A nanobody against a cytochrome c domain: side-chain substitutions worked through in order

Near the end of the target chain, an aspartate sits where a helix gives way to a loop, and a nanobody can meet it with a positive charge, an aromatic ring and its own backbone all at once. The target is a planctomycete-type cytochrome c domain-containing protein from Bacteroidota bacterium. Cytochrome c domains typically carry a heme group. The binder is a nanobody, a single antibody domain that contacts its target mainly through three loops, CDR1, CDR2 and CDR3.

Target sequence: MKIKITFTLFLTVAVLITRCKKESVDSIQCDTTGWIPDSIRYSNTVAPILSQHCTGCHNSTIMQGNVNLSGYDNAKKYADNDLLLGTMAHLKHYKKMPNDGTKVSHDKICKVKFWIDNGALNN
Starting nanobody sequence: QVQLVESGGGLVQAGGSLRLSCAASGFTTNRFVMWWYRQAPGKEREWVAAIPWRYGLTWYADSVKGRFTISRDNAKNTVYLQMNSLKPEDTAVYYCNVRFSSPSGEDLDYWGQGTQVTVSA

Predicted structure:
């Protein structure tokens, strides 16, 4: 009886722990055929994507959710901790962004991921 | 501090093969691309091949596509350039390079010392 109860509790805890784990940004499948690492840069690609979809609520004035995405240093902060990609791609256990019920296109998500995986340069 | 050390250069006849190695150390991130560049006498340094550290996509300059293969061994922190069907035009000093943004947001750009490849006619 005690062994059976202990075994059941152990399995339940293990399942709960694994379900709380955030999905890896590496799960984002991207077709980067024809993309050269230096062709997708912060200035020409990432900043415009963030301006179009994110900084309306996540800027130095409004800071919705205590998040500022304006400027390279702020974007870099959330690139490094995976919050940028996790929320944009709607990965499991990330808050979904934008919060208006839409999702940034997969192509734009992949461009942000490509920039991050290539070193998140201020380029 | 990042350190990059190239090896495997040498003298080879046209049509021959060489394998270059770049041993890397001192990284605090795995979000970067390893590059091979080359510089022939009197020419500007040019990129040759690239491989991201986290996944297996690769890029090649048109001049080497189909002849060169970049690869990596993450357990050894080493990137390779397999060079086949070598031509005299491939004669250059070959460099490995890495670029990434530091945790503080500073763009960092590290180069090895280079290894000479000479392809005789």
């Amino acid at each position: 009886m005690k062994i059976k109860i202990t075994f059941t509790l152990f399995l339940t805890v293990a399942v709960l722990i694994t379900r709380c784990k955030k999905e890896s940004v590496d799960s984002i499948q991207c077709d980067t055929t024809g993309w050269i690492p230096d062709s997708i840069r912060y200035s020409n690609t990432v900043a415009p994507i963030l301006s179009q979809h994110c900084t309306g609520c996540h800027n130095s004035t409004i800071m919705q959710g205590n998040v500022n995405l304006s400027g390279y240093d702020n974007a870099k902060k959330y690139a490094d901790n995976d919050l940028l990609l996790g929320t944009m791609a709607h990965l499991k256990h990330y808050k979904k962004m934008p919060n208006d019920g839409t999702k940034v296109s997969h192509d734009k998500i992949c461009k942000v991921k490509f920039w991050i995986d290539n070193g998140a340069l201020n380029n | 501090q990042v350190q990059l050390v190239e090896s495997g250069g040498g003298l080879v006849q046209a049509g021959g093969s060489l394998r270059l190695s770049c041993a890397a150390s001192g990284f605090t991130t795995n979000r970067f691309v390893m590059w091979w560049y080359r510089q022939a006498p009197g020419k500007e340094r040019e990129w040759v091949a690239a491989i991201p550290w986290r996944y297996g996509l690769t890029w090649y300059a048109d001049s080497v596509k189909g002849r060169f293969t970049i690869s990596r061994d993450n357990a050894k922190n080493t990137v390779y350039l397999q060079m086949n069907s070598l031509k005299p035009e491939d004669t250059a000093v070959y460099y490995c390079n890495v670029r990434f943004s530091s945790p503080s947001g500073e763009d960092l750009d590290y180069w090895g010392q280079g290894t000479q490849v000479t392809v005789s006619a």

Residues are numbered sequentially along each chain. The structures are predicted, and the changes in binding come from a model that scores those predicted interfaces; nothing was measured.

The aspartate is the target's Asp117. In the starting design, the binder's Arg54 formed a salt bridge with it and with target Asp26, binder Tyr55 packed against it, and the backbone of binder Phe32 hydrogen-bonded to its backbone. Nearby, binder Arg31 paired with target Asp82, and binder Trp59 packed against target Trp35, Pro37 and Phe114. In CDR3, Ser101 and Asp107 of the binder met target Tyr72, Lys76, Leu121 and Asn122. This design was the first parent, the reference for each candidate until a better one replaced it.

The first candidate combined Arg54Ile and Tyr55Asn, both in CDR2. Arg54 had bridged target Asp26 and Asp117, while Tyr55 had packed on Asp117. Predicted binding was weaker, so the parent stayed. Neither new side chain was placed with confidence. A likely reason is that isoleucine cannot supply the positive charge this acidic patch attracts, though the pair does not show which substitution cost more.

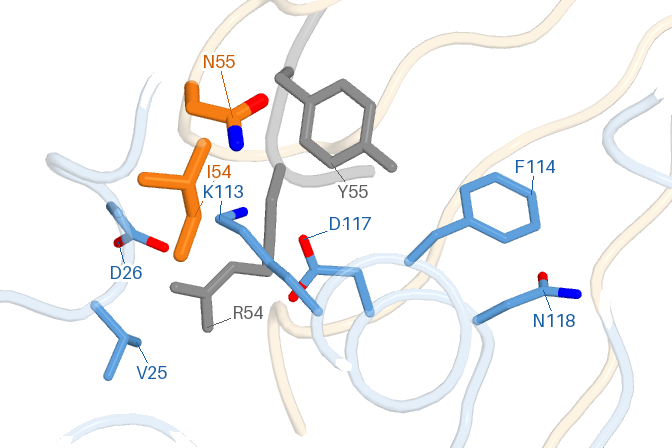
Arg54Ile and Tyr55Asn, old side chains in gray and new ones in orange, near target residues Asp26, Lys113 and Asp117 in blue. The close-ups each come from a single predicted structure, whose polar contacts are dashed; the text goes by what most predictions agree on, which may be fewer bonds.

The next candidate carried Ser101Trp in CDR3. Ser101 had hydrogen-bonded to target Tyr72, packed on Lys76 and paired backbone to backbone with Gly119. Predicted affinity fell sharply, and the parent was kept. The model gave no reliable position for the tryptophan. The likeliest explanation is size: a small serine was replaced by a very bulky ring system.

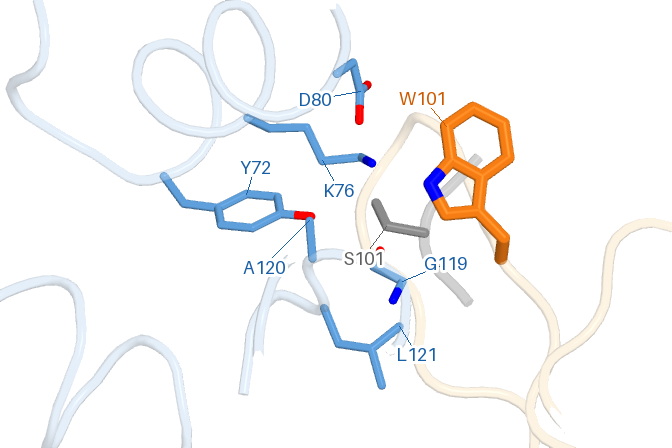
Ser101Trp beside target residues Tyr72, Lys76, Gly119 and Leu121.

Another candidate joined Ser101Trp to Arg31Trp in CDR1 and Pro103Gln in CDR3. Arg31 had formed a salt bridge with target Asp82, hydrogen-bonded to the backbone of Ala79 and packed on Ile116; Pro103 had made only slight contact with Lys76 and Asp80. The predicted effect was strongly negative, leaving the parent in place. None of the three new side chains was placed confidently. Bulk at position 101 probably contributed again, but the shares of the other two substitutions cannot be separated.

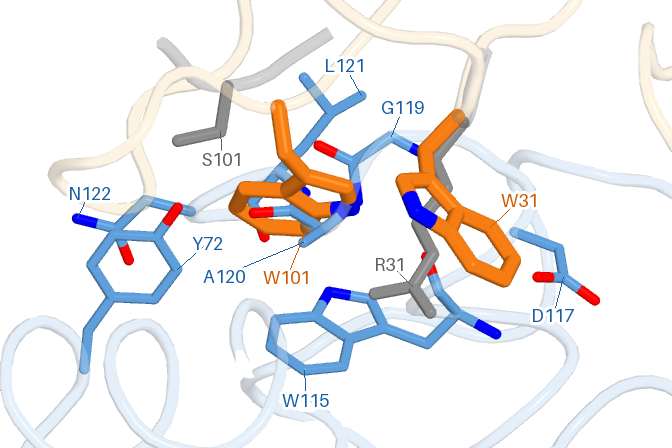
Ser101Trp and Arg31Trp laid onto the earlier design's pose, with target residues Tyr72, Asp117 and Leu121.

Two CDR3 substitutions followed together, Ser102Asp and Asp107Asn. The backbone of residue 102 had hydrogen-bonded to target Lys76, while Asp107 had packed on Leu121 and Asn122 and hydrogen-bonded to the backbone of Asn122. Predicted binding was much stronger, and this candidate became the parent, carrying Asp102 and Asn107 forward. Yet both positions kept the contacts they had before. Those contacts do not explain the gain, and it cannot be assigned to either substitution.

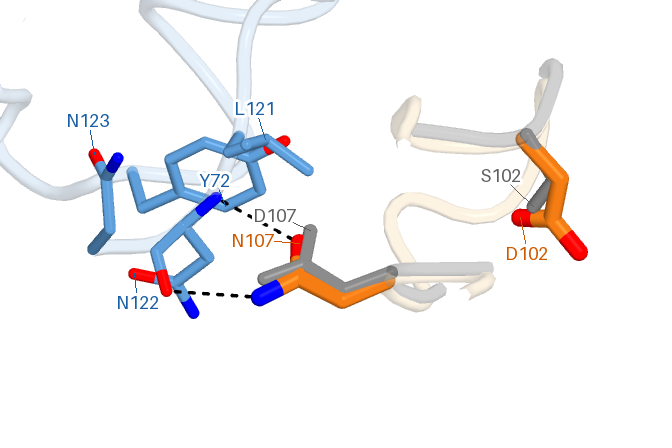
Ser102Asp and Asp107Asn near target residues Tyr72, Leu121 and Asn122.

Arg99Lys and Ser101Ala were then tried together in CDR3. In the parent, Arg99 formed a salt bridge with target Asp38 and packed on Leu121. Ser101 still touched Tyr72, Lys76 and Gly119, and its backbone now also hydrogen-bonded to Lys76. Predicted affinity was essentially unchanged, so the parent remained. Lys99 kept only the packing on Leu121; Ala101 kept its packing on Lys76 and the backbone pairing with Gly119. Alanine is about as small as serine, which may be why it was tolerated where tryptophan was not.

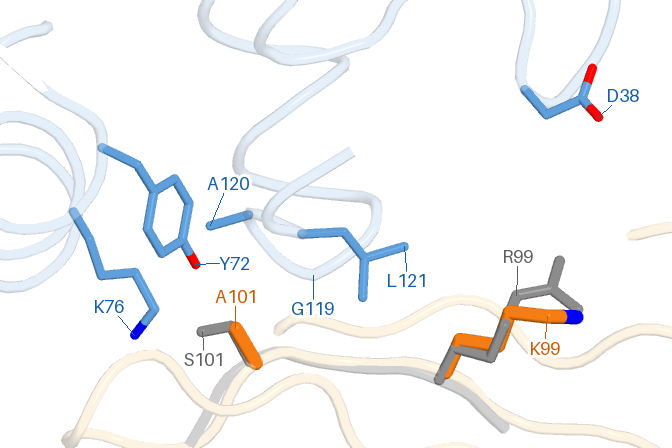
Arg99Lys and Ser101Ala, with target residues Asp38, Tyr72, Lys76 and Leu121.

In CDR2, a candidate combined Arg54Tyr with Tyr55Arg, placing the aromatic ring and the positive charge in each other's positions. Arg54 had bridged target Asp26 in the parent, and Tyr55 had packed on Asp117. The predicted effect was strongly negative; the parent was retained. Tyr54 hydrogen-bonded to the backbone of Ile116, and Arg55 formed salt bridges with Asp82 and Asp117, but the whole binder shifted and Arg31 lost its contacts with Ala79, Asp82 and Ile116. New salt bridges apparently did not make up for the disrupted arrangement.

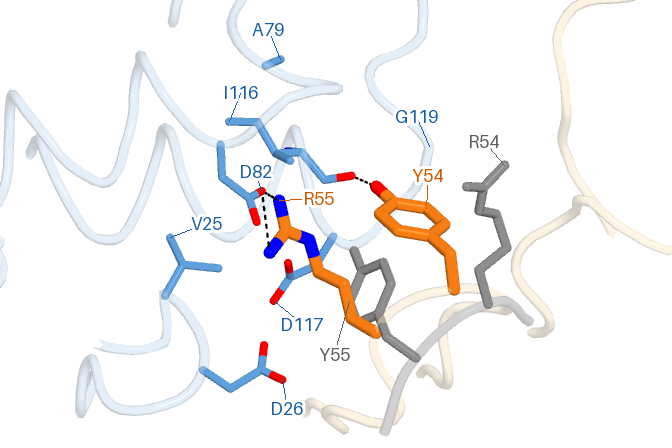
Arg54Tyr and Tyr55Arg, with the old binder laid onto the new pose, near target residues Asp26, Asp82, Ile116 and Asp117.

Position 101 was revisited with Ser101Gln alone, replacing the serine that touched target Tyr72, Lys76 and Gly119. Predicted binding was much weaker, and the parent did not change. Gln101 made only slight contact with Tyr72, Leu121 and Asn122. The binder shifted, and Arg31 again lost its contacts with the target. Glutamine is polar, as serine is, so its greater size is the more likely problem.

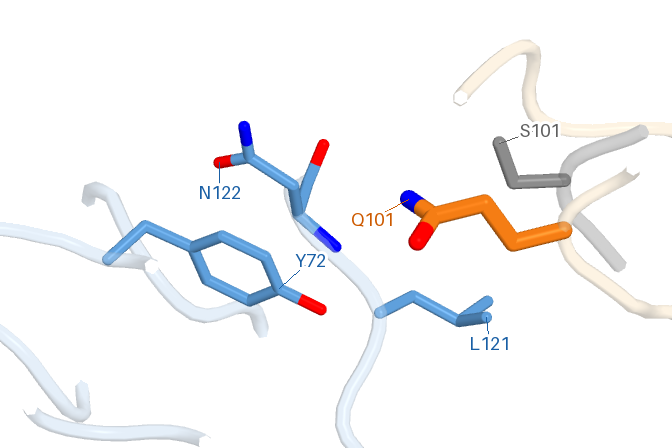
Ser101Gln, with the old binder laid onto the new pose, near target residues Tyr72, Leu121 and Asn122.

A further candidate paired Ser101Leu with Arg31Lys. Arg31 had held target Asp82, the backbone of Ala79 and the side of Ile116; Ser101 had kept its contacts with Tyr72, Lys76 and Gly119. Predicted affinity dropped steeply, so neither substitution was carried forward. Lys31 found no lasting contact, although it kept the positive charge, and Leu101 retained only packing on Lys76. The pose shifted, and Phe32 lost its backbone pairing with Asp117. Leucine's bulk is a plausible contributor, but Arg31Lys may have mattered as well.

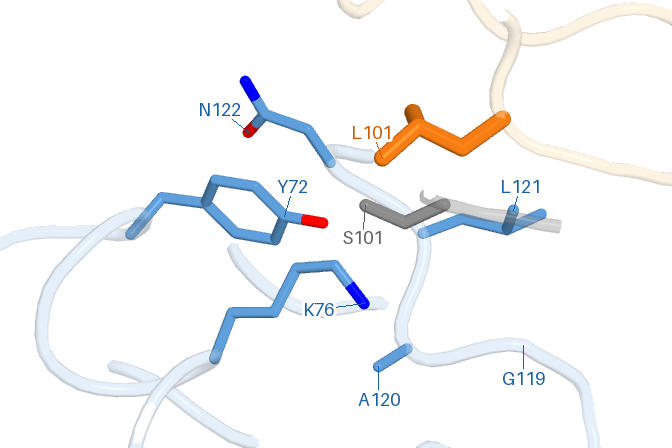
Ser101Leu near target residues Tyr72, Lys76, Gly119 and Leu121.

Tyr55Arg was next examined by itself, with Arg54 left intact. Tyr55 had packed on target Asp117. The predicted effect was strongly negative, and the parent stayed as it was. Arg55 barely reached Asp26, the binder shifted, and Arg31 lost its target contacts. This single substitution was therefore damaging even with Arg54 in place. The likely cost was the tyrosine's aromatic surface, which a positive charge did not replace.

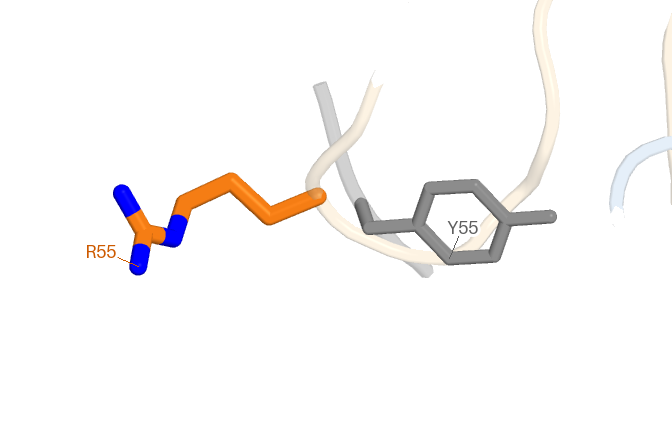
Tyr55Arg, with the old binder laid onto the new pose and no target residue close enough to be drawn.

The following candidate made three substitutions: Pro52Asn in CDR2, and Arg99Glu and Asn107Asp in CDR3. Pro52 had no lasting target contact. Arg99 had paired with target Asp38 and packed on Leu121, and Asn107 had touched Leu121 and Asn122. Predicted binding was stronger, making this the new parent, with Asn52, Glu99 and the original Asp107 restored. Asn52 hydrogen-bonded to Asn118 and to the backbone of Asp117, and Tyr55 gained a hydrogen bond to Asp26. Glu99 gave up the salt bridge but kept packing on Leu121, while residue 107 kept its contacts. The new polar contacts of Asn52 may have helped, but the gain belongs to the three together.

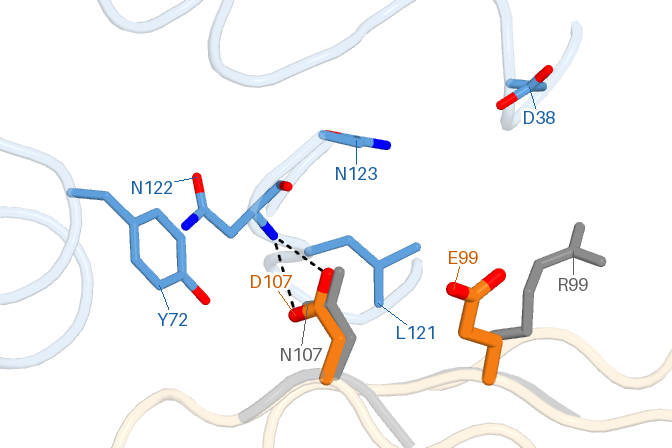
Arg99Glu and Asn107Asp near target residues Asp38, Leu121 and Asn122.

Asn52Gln then lengthened that CDR2 side chain while keeping its amide. Asn52 had hydrogen-bonded to target Asn118 and to the backbone of Asp117. Predicted affinity rose, and Gln52 was carried forward in the new parent. Gln52 kept the hydrogen bond to Asn118 and packed on Asp117 in place of the backbone hydrogen bond. Elsewhere, the backbone of Gly105 gained a hydrogen bond to Asn122. The extra length probably let the side chain cover more of Asp117.

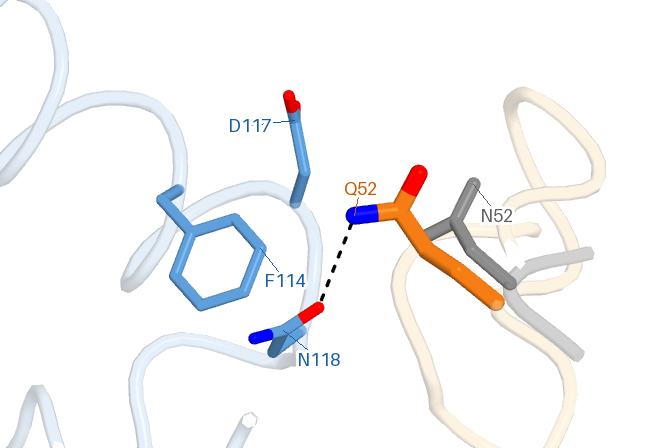
Asn52Gln beside target residues Phe114, Asp117 and Asn118.

Tyr55Phe was combined with Asp107Gly. In this parent, Tyr55 hydrogen-bonded to target Asp26 and Lys113 and packed on Asp26 and Asp117, while Asp107 only grazed Asn122. Predicted binding was much weaker, and the parent held. Phe55 preserved the packing but lost both hydrogen bonds, as expected for a ring without a hydroxyl. That loss may explain part of the fall, but Asp107Gly came with it, and contacts made by Gln52 and Ser101 were also lost.

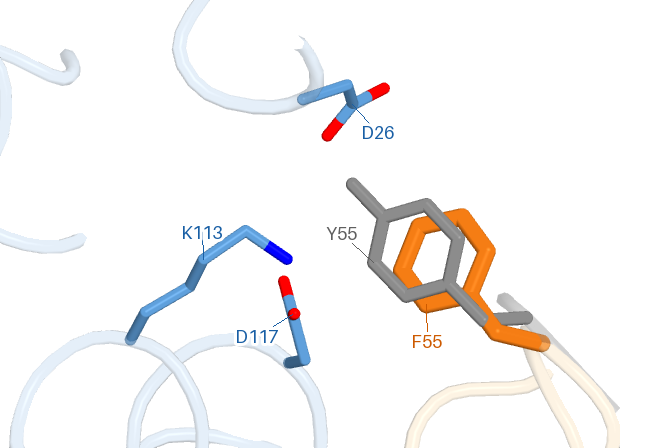
Tyr55Phe near target residues Asp26, Lys113 and Asp117.

A three-part candidate carried Thr29Ser in CDR1, Gln52Asn in CDR2 and Asp102Thr in CDR3. Thr29 had no lasting target contact, Gln52 packed on target Asp117 and hydrogen-bonded to Asn118, and Asp102 lightly touched Tyr72 and Lys76. The predicted effect was negative, so Gln52 and the rest of the parent remained. Asn52 regained the hydrogen bond to the backbone of Asp117 but lost the packing, and Gly105 lost its hydrogen bond to Asn122. This agrees with the earlier preference for the longer glutamine, though the other two substitutions may also have contributed.

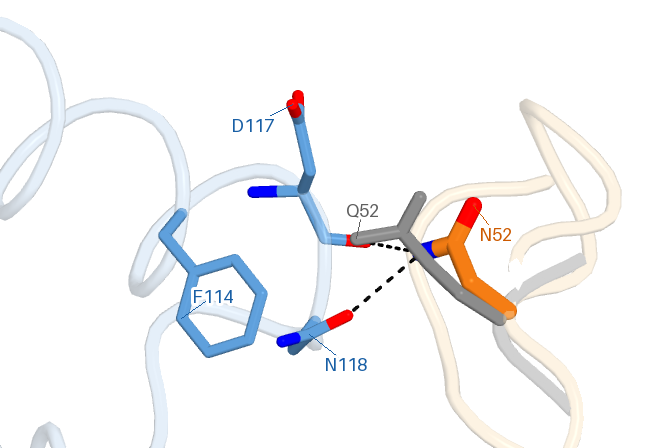
Gln52Asn beside target residues Phe114, Asp117 and Asn118.

Arg31Val tested the CDR1 arginine alone. Arg31 had formed a salt bridge with target Asp82, hydrogen-bonded to the backbone of Asp80 and packed on Ile116 and Asp117. Predicted affinity fell, and the parent kept its arginine. Val31 packed only on Asp117, and the backbone pairing between Phe32 and Asp117 disappeared too. Valine is uncharged, so it could not replace the salt bridge, a likely source of the loss.

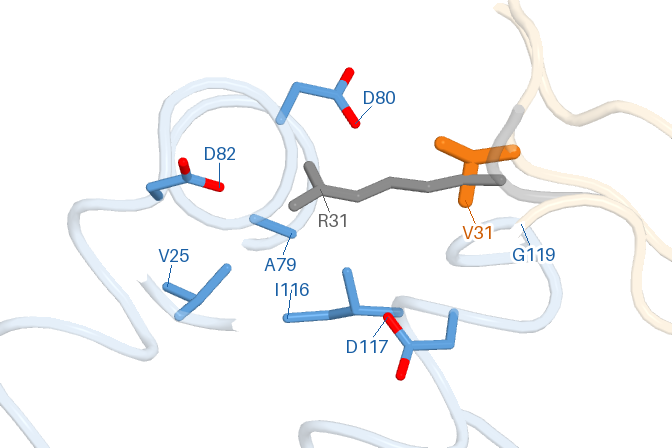
Arg31Val near target residues Asp80, Asp82, Ile116 and Asp117.

Another candidate combined Met34Val in CDR1 with Glu99Val and Asp102Ser in CDR3. Met34 had no lasting target contact, Glu99 packed on target Leu121, and Asp102 made slight contact with Tyr72 and Lys76. Predicted binding was about the same, and the parent was not replaced. Val99 still packed on Leu121, while Ser102 made no lasting contact. Packing at position 99 evidently did not need a charge, although gains and losses elsewhere make the balance hard to assign.

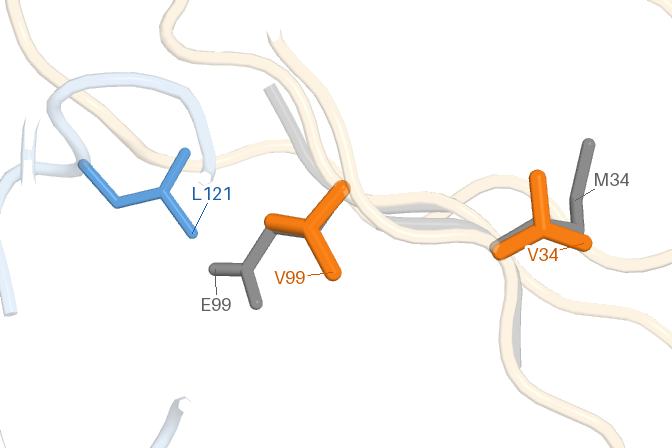
Glu99Val and Met34Val, with target residue Leu121.

The best design overall was therefore the candidate that introduced Asn52Gln. It differs from the starting nanobody by Pro52Gln, Arg99Glu and Ser102Asp, and its predicted binding is much stronger than the starting design's.

Final nanobody sequence: QVQLVESGGGLVQAGGSLRLSCAASGFTTNRFVMWWYRQAPGKEREWVAAIQWRYGLTWYADSVKGRFTISRDNAKNTVYLQMNSLKPEDTAVYYCNVEFSDPSGEDLDYWGQGTQVTVSA

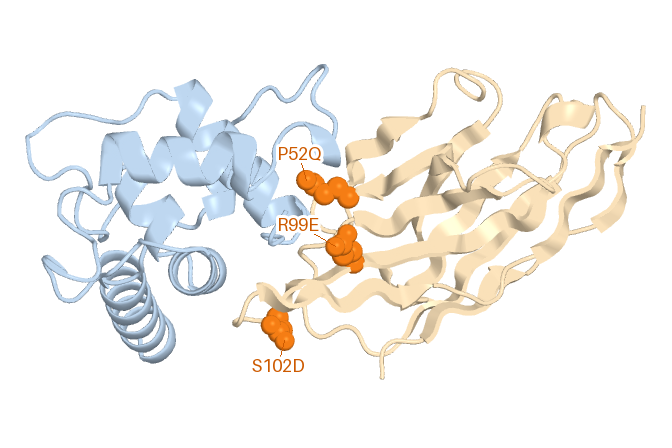
The whole final complex, with the target in pale blue, the binder in pale orange and the side chains that differ from the start as orange spheres.

For this target, the predictions favor a binder that keeps arginine at position 31, where it can reach target Asp82 and Ile116. Valine alone weakened predicted binding there, and tryptophan and lysine appeared only in poorer combinations. Position 55 favors tyrosine, whose ring packs near Asp26 and Asp117 and whose hydroxyl can add hydrogen bonds; arginine alone was strongly unfavorable, while the evidence against asparagine and phenylalanine comes from combinations. Arginine at position 54 suits the acidic surface, but it was never varied alone.

Position 52 favors a side chain that can both hydrogen-bond to Asn118 and lie against Asp117, and glutamine did better than asparagine. Position 101 calls for a small residue: serine was kept and alanine was tolerated alongside Arg99Lys, whereas tryptophan and glutamine were strongly unfavorable alone and leucine fared badly beside Arg31Lys. Position 99 appears tolerant, provided that it still packs on Leu121; its original salt bridge with Asp38 was not essential. The preferences at positions 102 and 107 remain uncertain, because their substitutions always came with others. What the predictions advise against most clearly is bulk at position 101, loss of the arginine at position 31, and trading the tyrosine at position 55 for a positive charge.